The target is L-dopachrome isomerase from Plasmodium, a relative of the human cytokine MIF; the chain shown may be one domain of it. The binder is an antibody Fv, with heavy-chain residues marked H: and light-chain residues L:. Residues without a prefix belong to the target, and numbering simply runs along each chain.

Target sequence: MPCCEVITNVNLPDDNVQSTLSQIENAISDVMGKPLGYIMSNYDYQKNLRFGGSNEAYCFVRITSIGGINRSNNSALADQITKLLVSNLNVKSRRIYVEFRDCSAQNFAFSGSLFG

Starting design, heavy then light chain: VH: EVQLQESGPSLVKPSQTLSLTCSVTGDSITRGYWSWIRKFPGNKLEYMGYIDDFGITYYHPSLKSRISITRDTSKNQYYLQLNSVTTEDTATYYCASSNKGVWGAGTTVTVSS VL: DIVLTQSPATLSVTPGDSVSLSCRASQSIYETLHWYQQKSHESPRLLIKYAYTRASGIPSRFSGSGSGTDFTLSINSVETEDFGMYFCQQVRLMPYTFGGGTKLEIK

Predicted structure:
Amino acid sequence: MPCCEVITNVNLPDDNVQSTLSQIENAISDVMGKPLGYIMSNYDYQKNLRFGGSNEAYCFVRITSIGGINRSNNSALADQITKLLVSNLNVKSRRIYVEFRDCSAQNFAFSGSLFG
Amino acid sequence: EVQLQESGPSLVKPSQTLSLTCSVTGDSITRGYWSWIRKFPGNKLEYMGYIDDFGITYYHPSLKSRISITRDTSKNQYYLQLNSVTTEDTATYYCASSNKGVWGAGTTVTVSS
Amino acid sequence: DIVLTQSPATLSVTPGDSVSLSCRASQSIYETLHWYQQKSHESPRLLIKYAYTRASGIPSRFSGSGSGTDFTLSINSVETEDFGMYFCQQVRLMPYTFGGGTKLEIK
């Protein structure tokens, strides 16, 4: 049940945000084997972000999922998502963090019920 | 390489339950999501539903009252049951790994008296 | 439901010709479209995923393009083994849907 948060100081037109989120969702679905309908994503524009003492273009991506988090999948997603963000947001790859969180089913709820 | 193979009856009488098995080799059904798709006479394809890596299912709304997709992870198999069949359910039934795009060879099921 | 309309229904060509097959969606599906080939008495074979990406083992003469509602499968220099049916599939919104197919046949 992947959730992907993109936190950035890059402001994009709404159509470009939707396209970027769709491409990230496709990458997650392809790599982790999760149906697109399970994937929640958001683009969180924050004007006042800093990395390395600078407010130049920056992205922090967090991917939380029940299952599908492992070294092989994480490596593939980190590569694909970084390339998407460089291309779509003009953020330098050295200013992009991607964090992966493996969540147990008992710590994740949907429609008021736990997955585990 | 992942391979899928359908098995089950080729002839089912109206009002009975159609039961099919998909045997999967080369990958675990606990990874990705696993689908049933049927092809009607005239080449129309219908996505029937899937079972995911947690055993959670999705069904096509038109089939939701009649369809059940289940699995047995110890046998690496998943199953289709379609209740109360009619002649309109005559089709070639495929199992597929939807995220990998690999399909079984298909099994033709005829619903007839 | 998202309707996928494929055209033409039949395309007759000579080996060596280059061709384009169209798939149009009733609403935007971004890039979430797959292309399949199905030859007689065979299972469908994934050619292109997510509009652009060739599946493993697919020859480079196959390519995909498009986004939103208008998608194209291109075959550069058709070979004799390419004749058969071609289907598009969207996986953006449930229920997932397929196009009606294009038959590629020898002239």

Every structure and outcome below is a computer model's view of the interface, not a laboratory result.

In the starting design, the heavy chain covered a target loop and its surroundings. H:Y33 and H:N99 lay against G33, with H:Y33 also reaching K34 and P35. H:Y50 contacted P35 and Y38, H:D52 hydrogen-bonded to Y38, and H:D53 formed a salt bridge with K34. H:F54 and H:I56 met the greasy side chains of I66 and F115. The light chain sat mostly along a helix: L:Y30 touched Q18 and S22, L:Y50 covered N26 and D30, L:K49 paired with D30, and L:R92 paired with E25. L:T32 rested on L36.

Variant 1: L:T32S

With L:T32S in place, binding to the target was predicted to be about the same as for the current lead, here the starting design. The swap in CDR-L1 exchanged a contact with L36 for a hydrogen bond to N26. Serine keeps threonine's hydroxyl and loses only a methyl group, which may be why little changed. The lead stayed as it was.

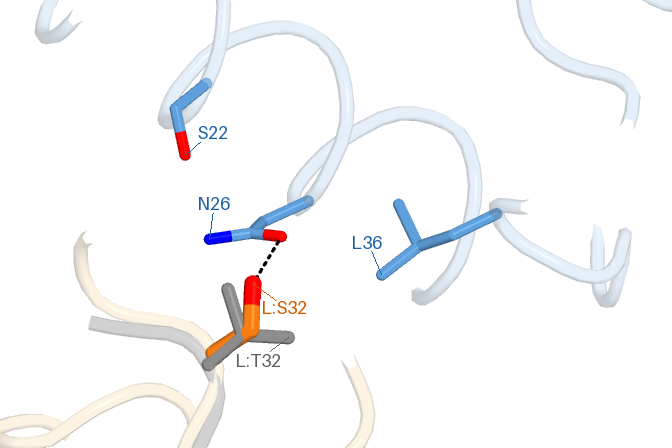
L:T32S near target residues S22, N26 and L36, with the old side chain gray, the new one orange and the target blue. Throughout, dashed lines are the polar contacts of just the one model drawn; some don't hold up in repeat predictions, and the text doesn't count them.

Variant 2: H:Y50V

H:Y50V appeared, in the prediction, to impair binding to the target severely. In CDR-H2, H:Y50 had lain against P35 and Y38 and hydrogen-bonded to Y38. With valine, the model could not place the complex with confidence. Valine has neither an aromatic ring nor a hydroxyl, so the loss of both is a likely cause. The swap was dropped.

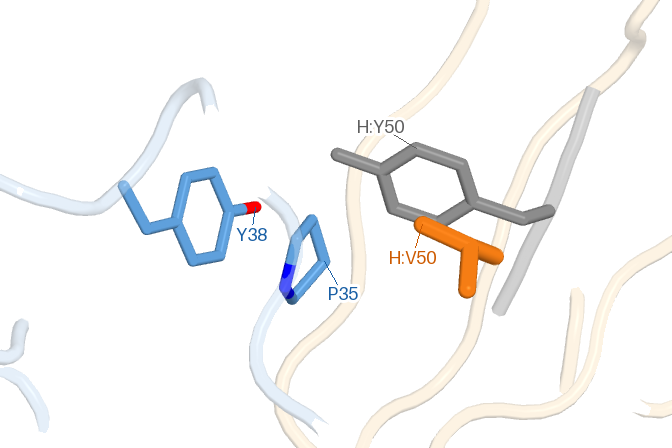
H:Y50V beside target residues P35 and Y38.

Variant 3: L:Y96S

The L:Y96S variant was predicted to bind the target more avidly than the current lead. In CDR-L3, L:Y96 had made only slight contact with P35 and L36, and the serine made no lasting contact at all. The tyrosine seems to have contributed little, but the contacts do not explain why removing it helped. L:Y96S was carried forward into the lead.

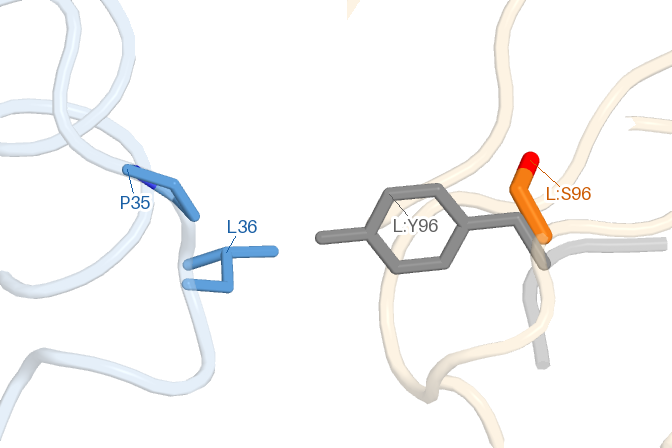
L:Y96S near target residues P35 and L36.

Variant 4: L:Y50G

Should the binder carry L:Y50G, its affinity for the target was expected to fall sharply. L:Y50, in CDR-L2, had covered N26 and D30 on the target helix. Glycine has no side chain to replace that cover, a plausible reason why the model lost confidence in the pose. The lead kept its tyrosine.

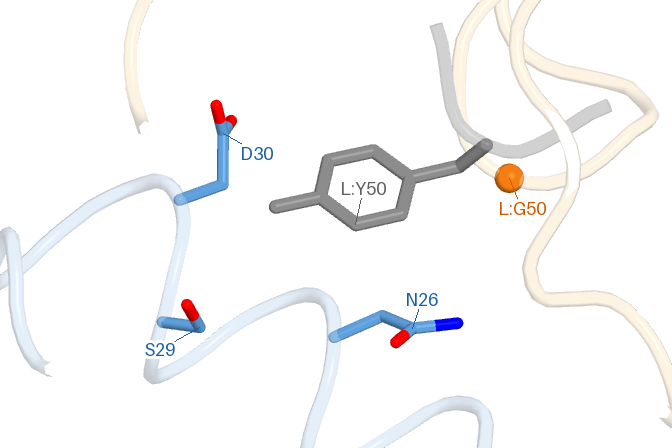
L:Y50G beside target residues N26, S29 and D30.

Variant 5: L:T53M

Once L:T53M was introduced, the predicted interaction between binder and target persisted almost unaltered. L:T53, also in CDR-L2, had no steady contact with the target, and methionine only grazed D30. Nearby, L:Y52 lost a hydrogen bond to Q23. The position probably lies too far out for its side chain to matter much. The swap was not adopted.

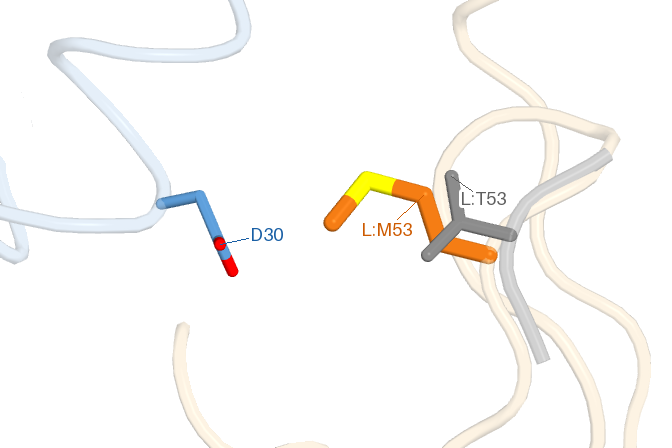
L:T53M near target residue D30.

Variant 6: H:F54L

Given H:F54L, the variant was expected to surpass the current lead in binding the target. In CDR-H2, phenylalanine had rested on M1 and I66, and leucine kept both contacts. H:D52 also gained contact with P35. The smaller, flexible leucine may suit this greasy patch better than a flat ring. H:F54L joined L:Y96S in the lead.

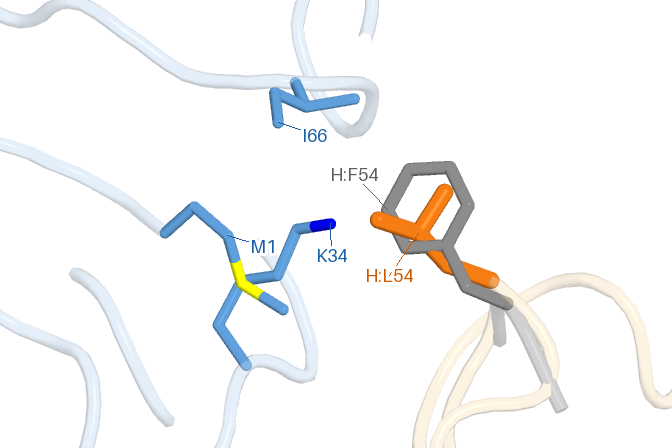
H:F54L among target residues M1, K34 and I66.

Variant 7: L:T32Y

With L:T32Y in place, binding to the target was predicted to be far weaker than for the current lead. L:T32 had been hydrogen-bonded to N26 in this lead, and with tyrosine no pose could be assigned confidently. Since the small serine had been tolerated here, the bulk of tyrosine is the likelier problem. Threonine was retained.

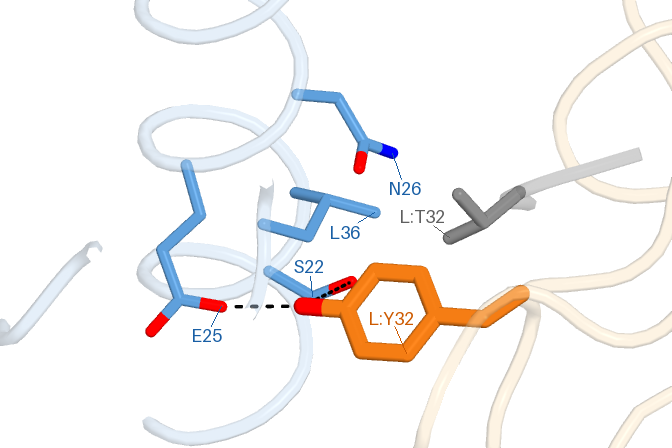
L:T32Y near target residues S22, E25, N26 and L36.

Variant 8: L:Y50F

L:Y50F appeared, in the prediction, to have almost no effect on binding to the target. Phenylalanine covered N26 and D30 just as tyrosine had. The two differ only by a hydroxyl, so the aromatic ring probably does most of the work at this position. The lead was left unchanged.

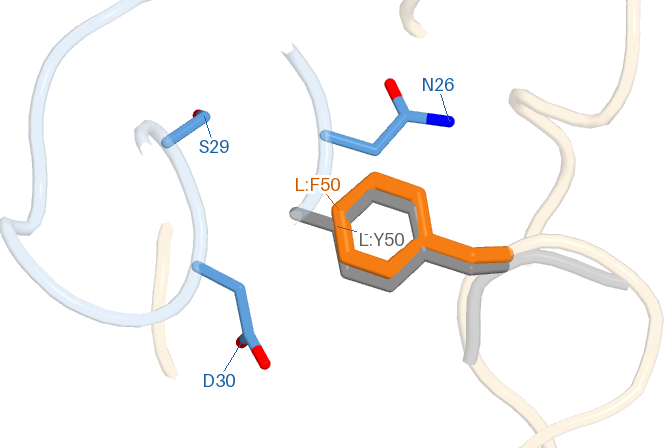
L:Y50F over target residues N26, S29 and D30.

Variant 9: H:D53G

The H:D53G variant was predicted to bind the target far less avidly than the current lead. In CDR-H2, H:D53 had touched K34 and held it in a salt bridge; glycine made no steady contact. H:D52 also lost its contact with P35. Losing the negative charge opposite a lysine probably accounts for much of the drop. The aspartate stayed.

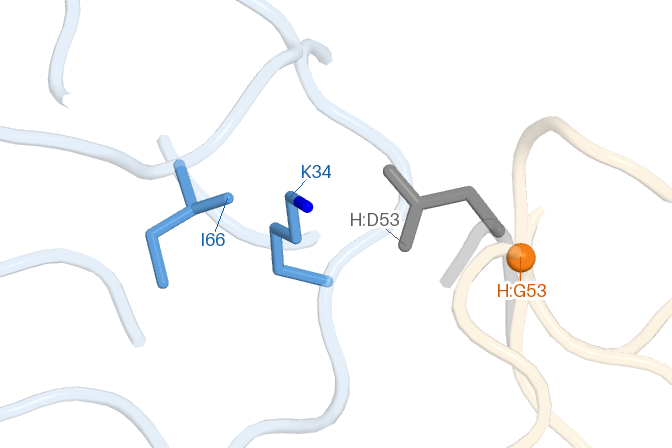
H:D53G near target residues K34 and I66.

Variant 10: L:R92V

Should the binder carry L:R92V, its affinity for the target was expected to fall. In CDR-L3, L:R92 had formed a salt bridge with E25, while valine only brushed L36. New contacts from L:Y30 to S19 and from L:V91 to L36 did not make up the difference. Valine's lack of charge is the simplest explanation. The arginine was kept.

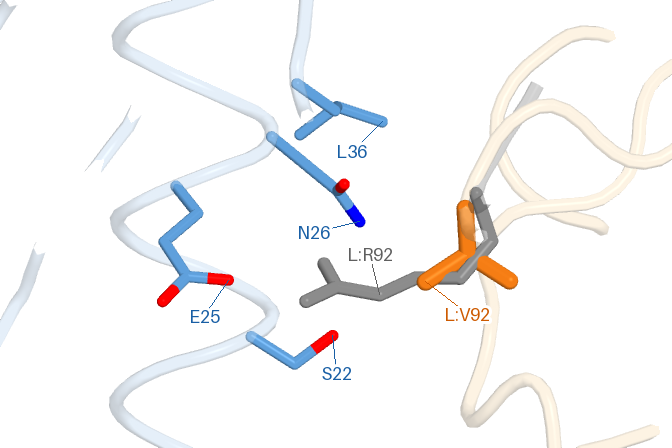
L:R92V near target residues S22, E25, N26 and L36.

Variant 11: H:D52G with L:R92H

Once H:D52G and L:R92H were introduced together, the predicted interaction between binder and target weakened greatly. H:D52 had contacted P35, and glycine left nothing steady there. Histidine gave up the salt bridge with E25 for a slight touch on S22. L:Y30 and L:V91 again gained contacts with S19 and L36. Both losses may have mattered, but the pair cannot show how much each cost. Neither swap was kept.

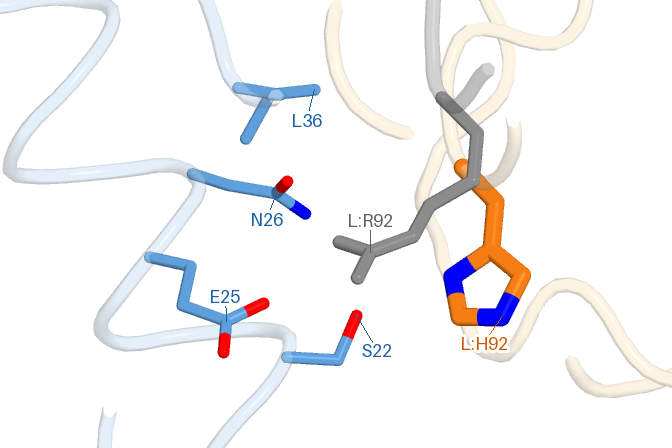
L:R92H, one of the two swaps, near target residues S22, E25, N26 and L36.

Variant 12: H:L54F with L:Y52N

Given H:L54F and L:Y52N, the variant was expected to fall short of the current lead in binding the target. The first swap restored the original phenylalanine, which still touched M1 and I66. The second removed a hydrogen bond from L:Y52 to Q23. H:D52 traded its contact with P35 for a hydrogen bond to Y38. The result agrees with the earlier preference for leucine, though L:Y52N may share the blame. The lead stood.

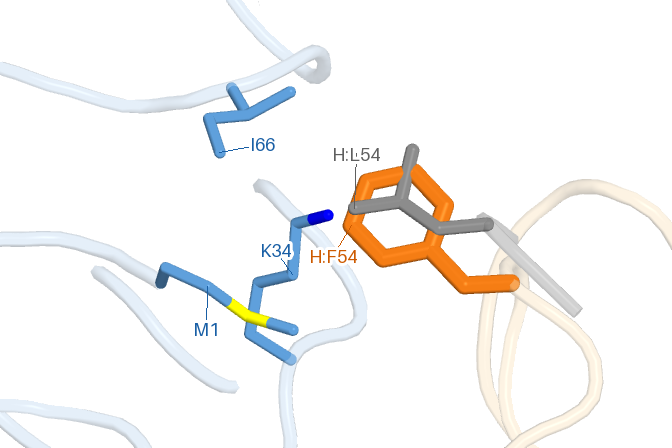
H:L54F, one of the two swaps, among target residues M1, K34 and I66.

Variant 13: H:D53K with L:K49L

With H:D53K and L:K49L in place, binding to the target was predicted to be far weaker than for the current lead. H:D53 had paired with K34, and the framework residue L:K49 with D30. The first swap set lysine facing lysine, and the second removed a positive charge opposite an aspartate. Either could plausibly hurt, and the model found no pose it trusted. Both original residues remained.

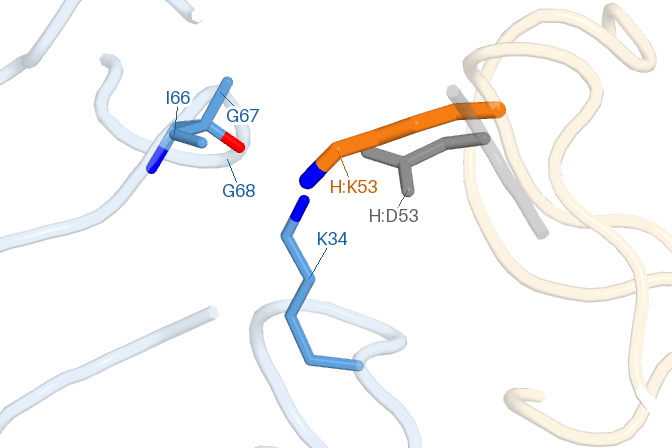
H:D53K, one of the two swaps, laid onto the earlier design's pose near target residues K34, I66, G67 and G68.

Variant 14: L:Y50R

L:Y50R appeared, in the prediction, to impair binding to the target severely. Arginine still touched N26 and even formed a salt bridge with D30, so the listed contacts do not explain the fall. What it lacks is an aromatic ring, which phenylalanine had preserved without penalty. The swap was rejected.

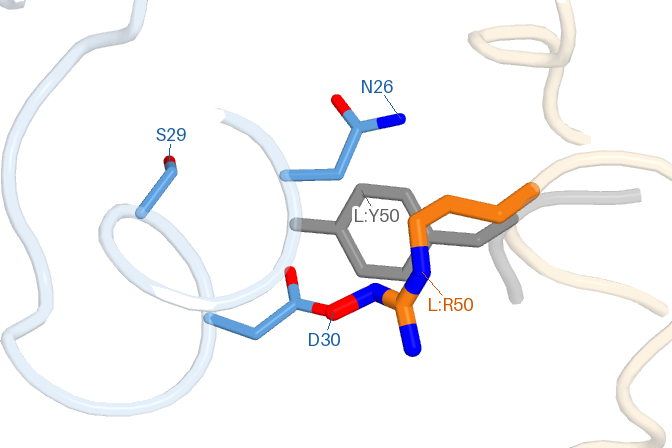
L:Y50R beside target residues N26, S29 and D30.

Variant 15: H:G32Q with L:Y50T

The variant with H:G32Q and L:Y50T was predicted to bind the target far less avidly than the current lead. In CDR-H1, glutamine made fuller contact with G33 than glycine had. Threonine kept N26 but lost D30. H:Y33 gained a backbone-to-backbone hydrogen bond with G33, while H:N99 exchanged its contact there for a hydrogen bond to the backbone of S29. The missing aromatic ring at L:50 is a likely factor, but H:G32Q was not tested alone. Neither swap advanced.

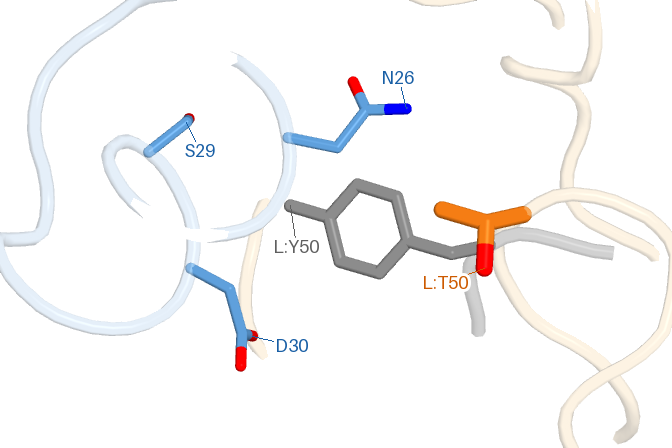
L:Y50T, one of the two swaps, beside target residues N26, S29 and D30.

Variant 16: L:V91S with L:L93Y

Should the binder carry L:V91S and L:L93Y, its affinity for the target was expected to rise. Both lie in CDR-L3. Residue L:91 touched L36 only lightly before and after, and L:93 had no steady contact either way. Between them, L:R92 gained a hydrogen bond to N26, which may have helped. The two swaps cannot be credited separately, and both were carried forward.

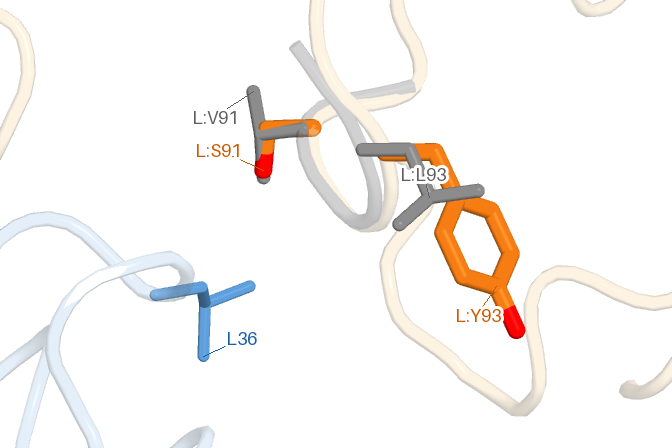
L:V91S and L:L93Y near target residue L36.

Variant 17: L:R92V

Once L:R92V was introduced into this updated lead, the predicted interaction between binder and target weakened greatly. L:R92 now touched S22, hydrogen-bonded to its side chain and backbone as well as to N26, and kept its salt bridge with E25. Valine merely brushed L36. The arginine had more polar contacts to lose than in the earlier test, which may explain the larger drop. It stayed.

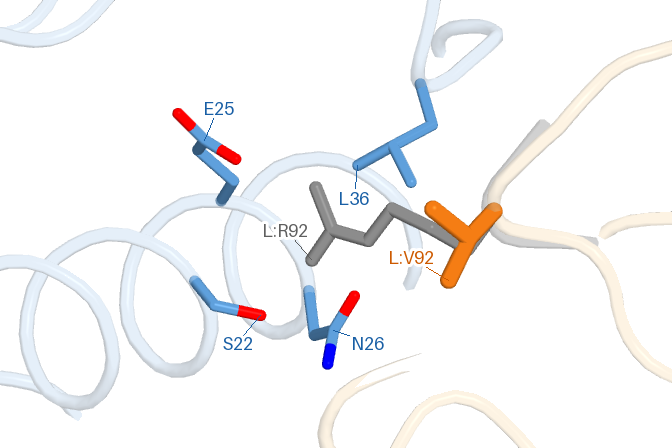
L:R92V near target residues S22, E25, N26 and L36.

The best design overall was therefore the lead carrying L:Y96S, H:F54L, L:V91S and L:L93Y. It was predicted to bind far better than the starting design, with a confidently modelled interface.

Final design, heavy then light chain: VH: EVQLQESGPSLVKPSQTLSLTCSVTGDSITRGYWSWIRKFPGNKLEYMGYIDDLGITYYHPSLKSRISITRDTSKNQYYLQLNSVTTEDTATYYCASSNKGVWGAGTTVTVSS VL: DIVLTQSPATLSVTPGDSVSLSCRASQSIYETLHWYQQKSHESPRLLIKYAYTRASGIPSRFSGSGSGTDFTLSINSVETEDFGMYFCQQSRYMPSTFGGGTKLEIK

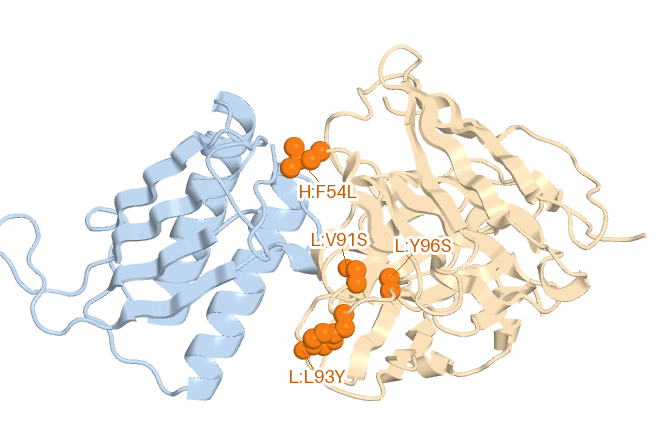
The whole final complex, with the target pale blue, the binder pale orange and the side chains that differ from the start shown as orange spheres.

What this target wants from a binder

The predictions favor a binder that matches charge on both sides of the site. An acid at H:53 should face K34; both glycine and lysine scored poorly there, though lysine was tested only alongside another swap. A base at L:92 should face E25, with S22 and N26 in reach, and valine failed there twice. L:K49 opposite D30 looks useful, but was never tested alone.

Between these charges, the predictions favor an aromatic residue at L:50, over N26 and D30. Tyrosine and phenylalanine were equivalent, while glycine, arginine and, in a paired test, threonine were not acceptable. Tyrosine at H:50, near P35 and Y38, should also be kept, at least over valine. At H:54, by M1 and I66, leucine was preferred to phenylalanine. L:32 calls for a small hydroxyl residue, not a bulky tyrosine.

Light-chain positions with little contact left more freedom: L:53 tolerated change, and L:96 improved with serine. The gain from L:V91S and L:L93Y belongs to the pair, and the separate roles of H:G32, H:D52 and L:Y52 remain unsettled. Above all, avoid removing or reversing the charges that face K34 and E25, and avoid losing the ring at L:50.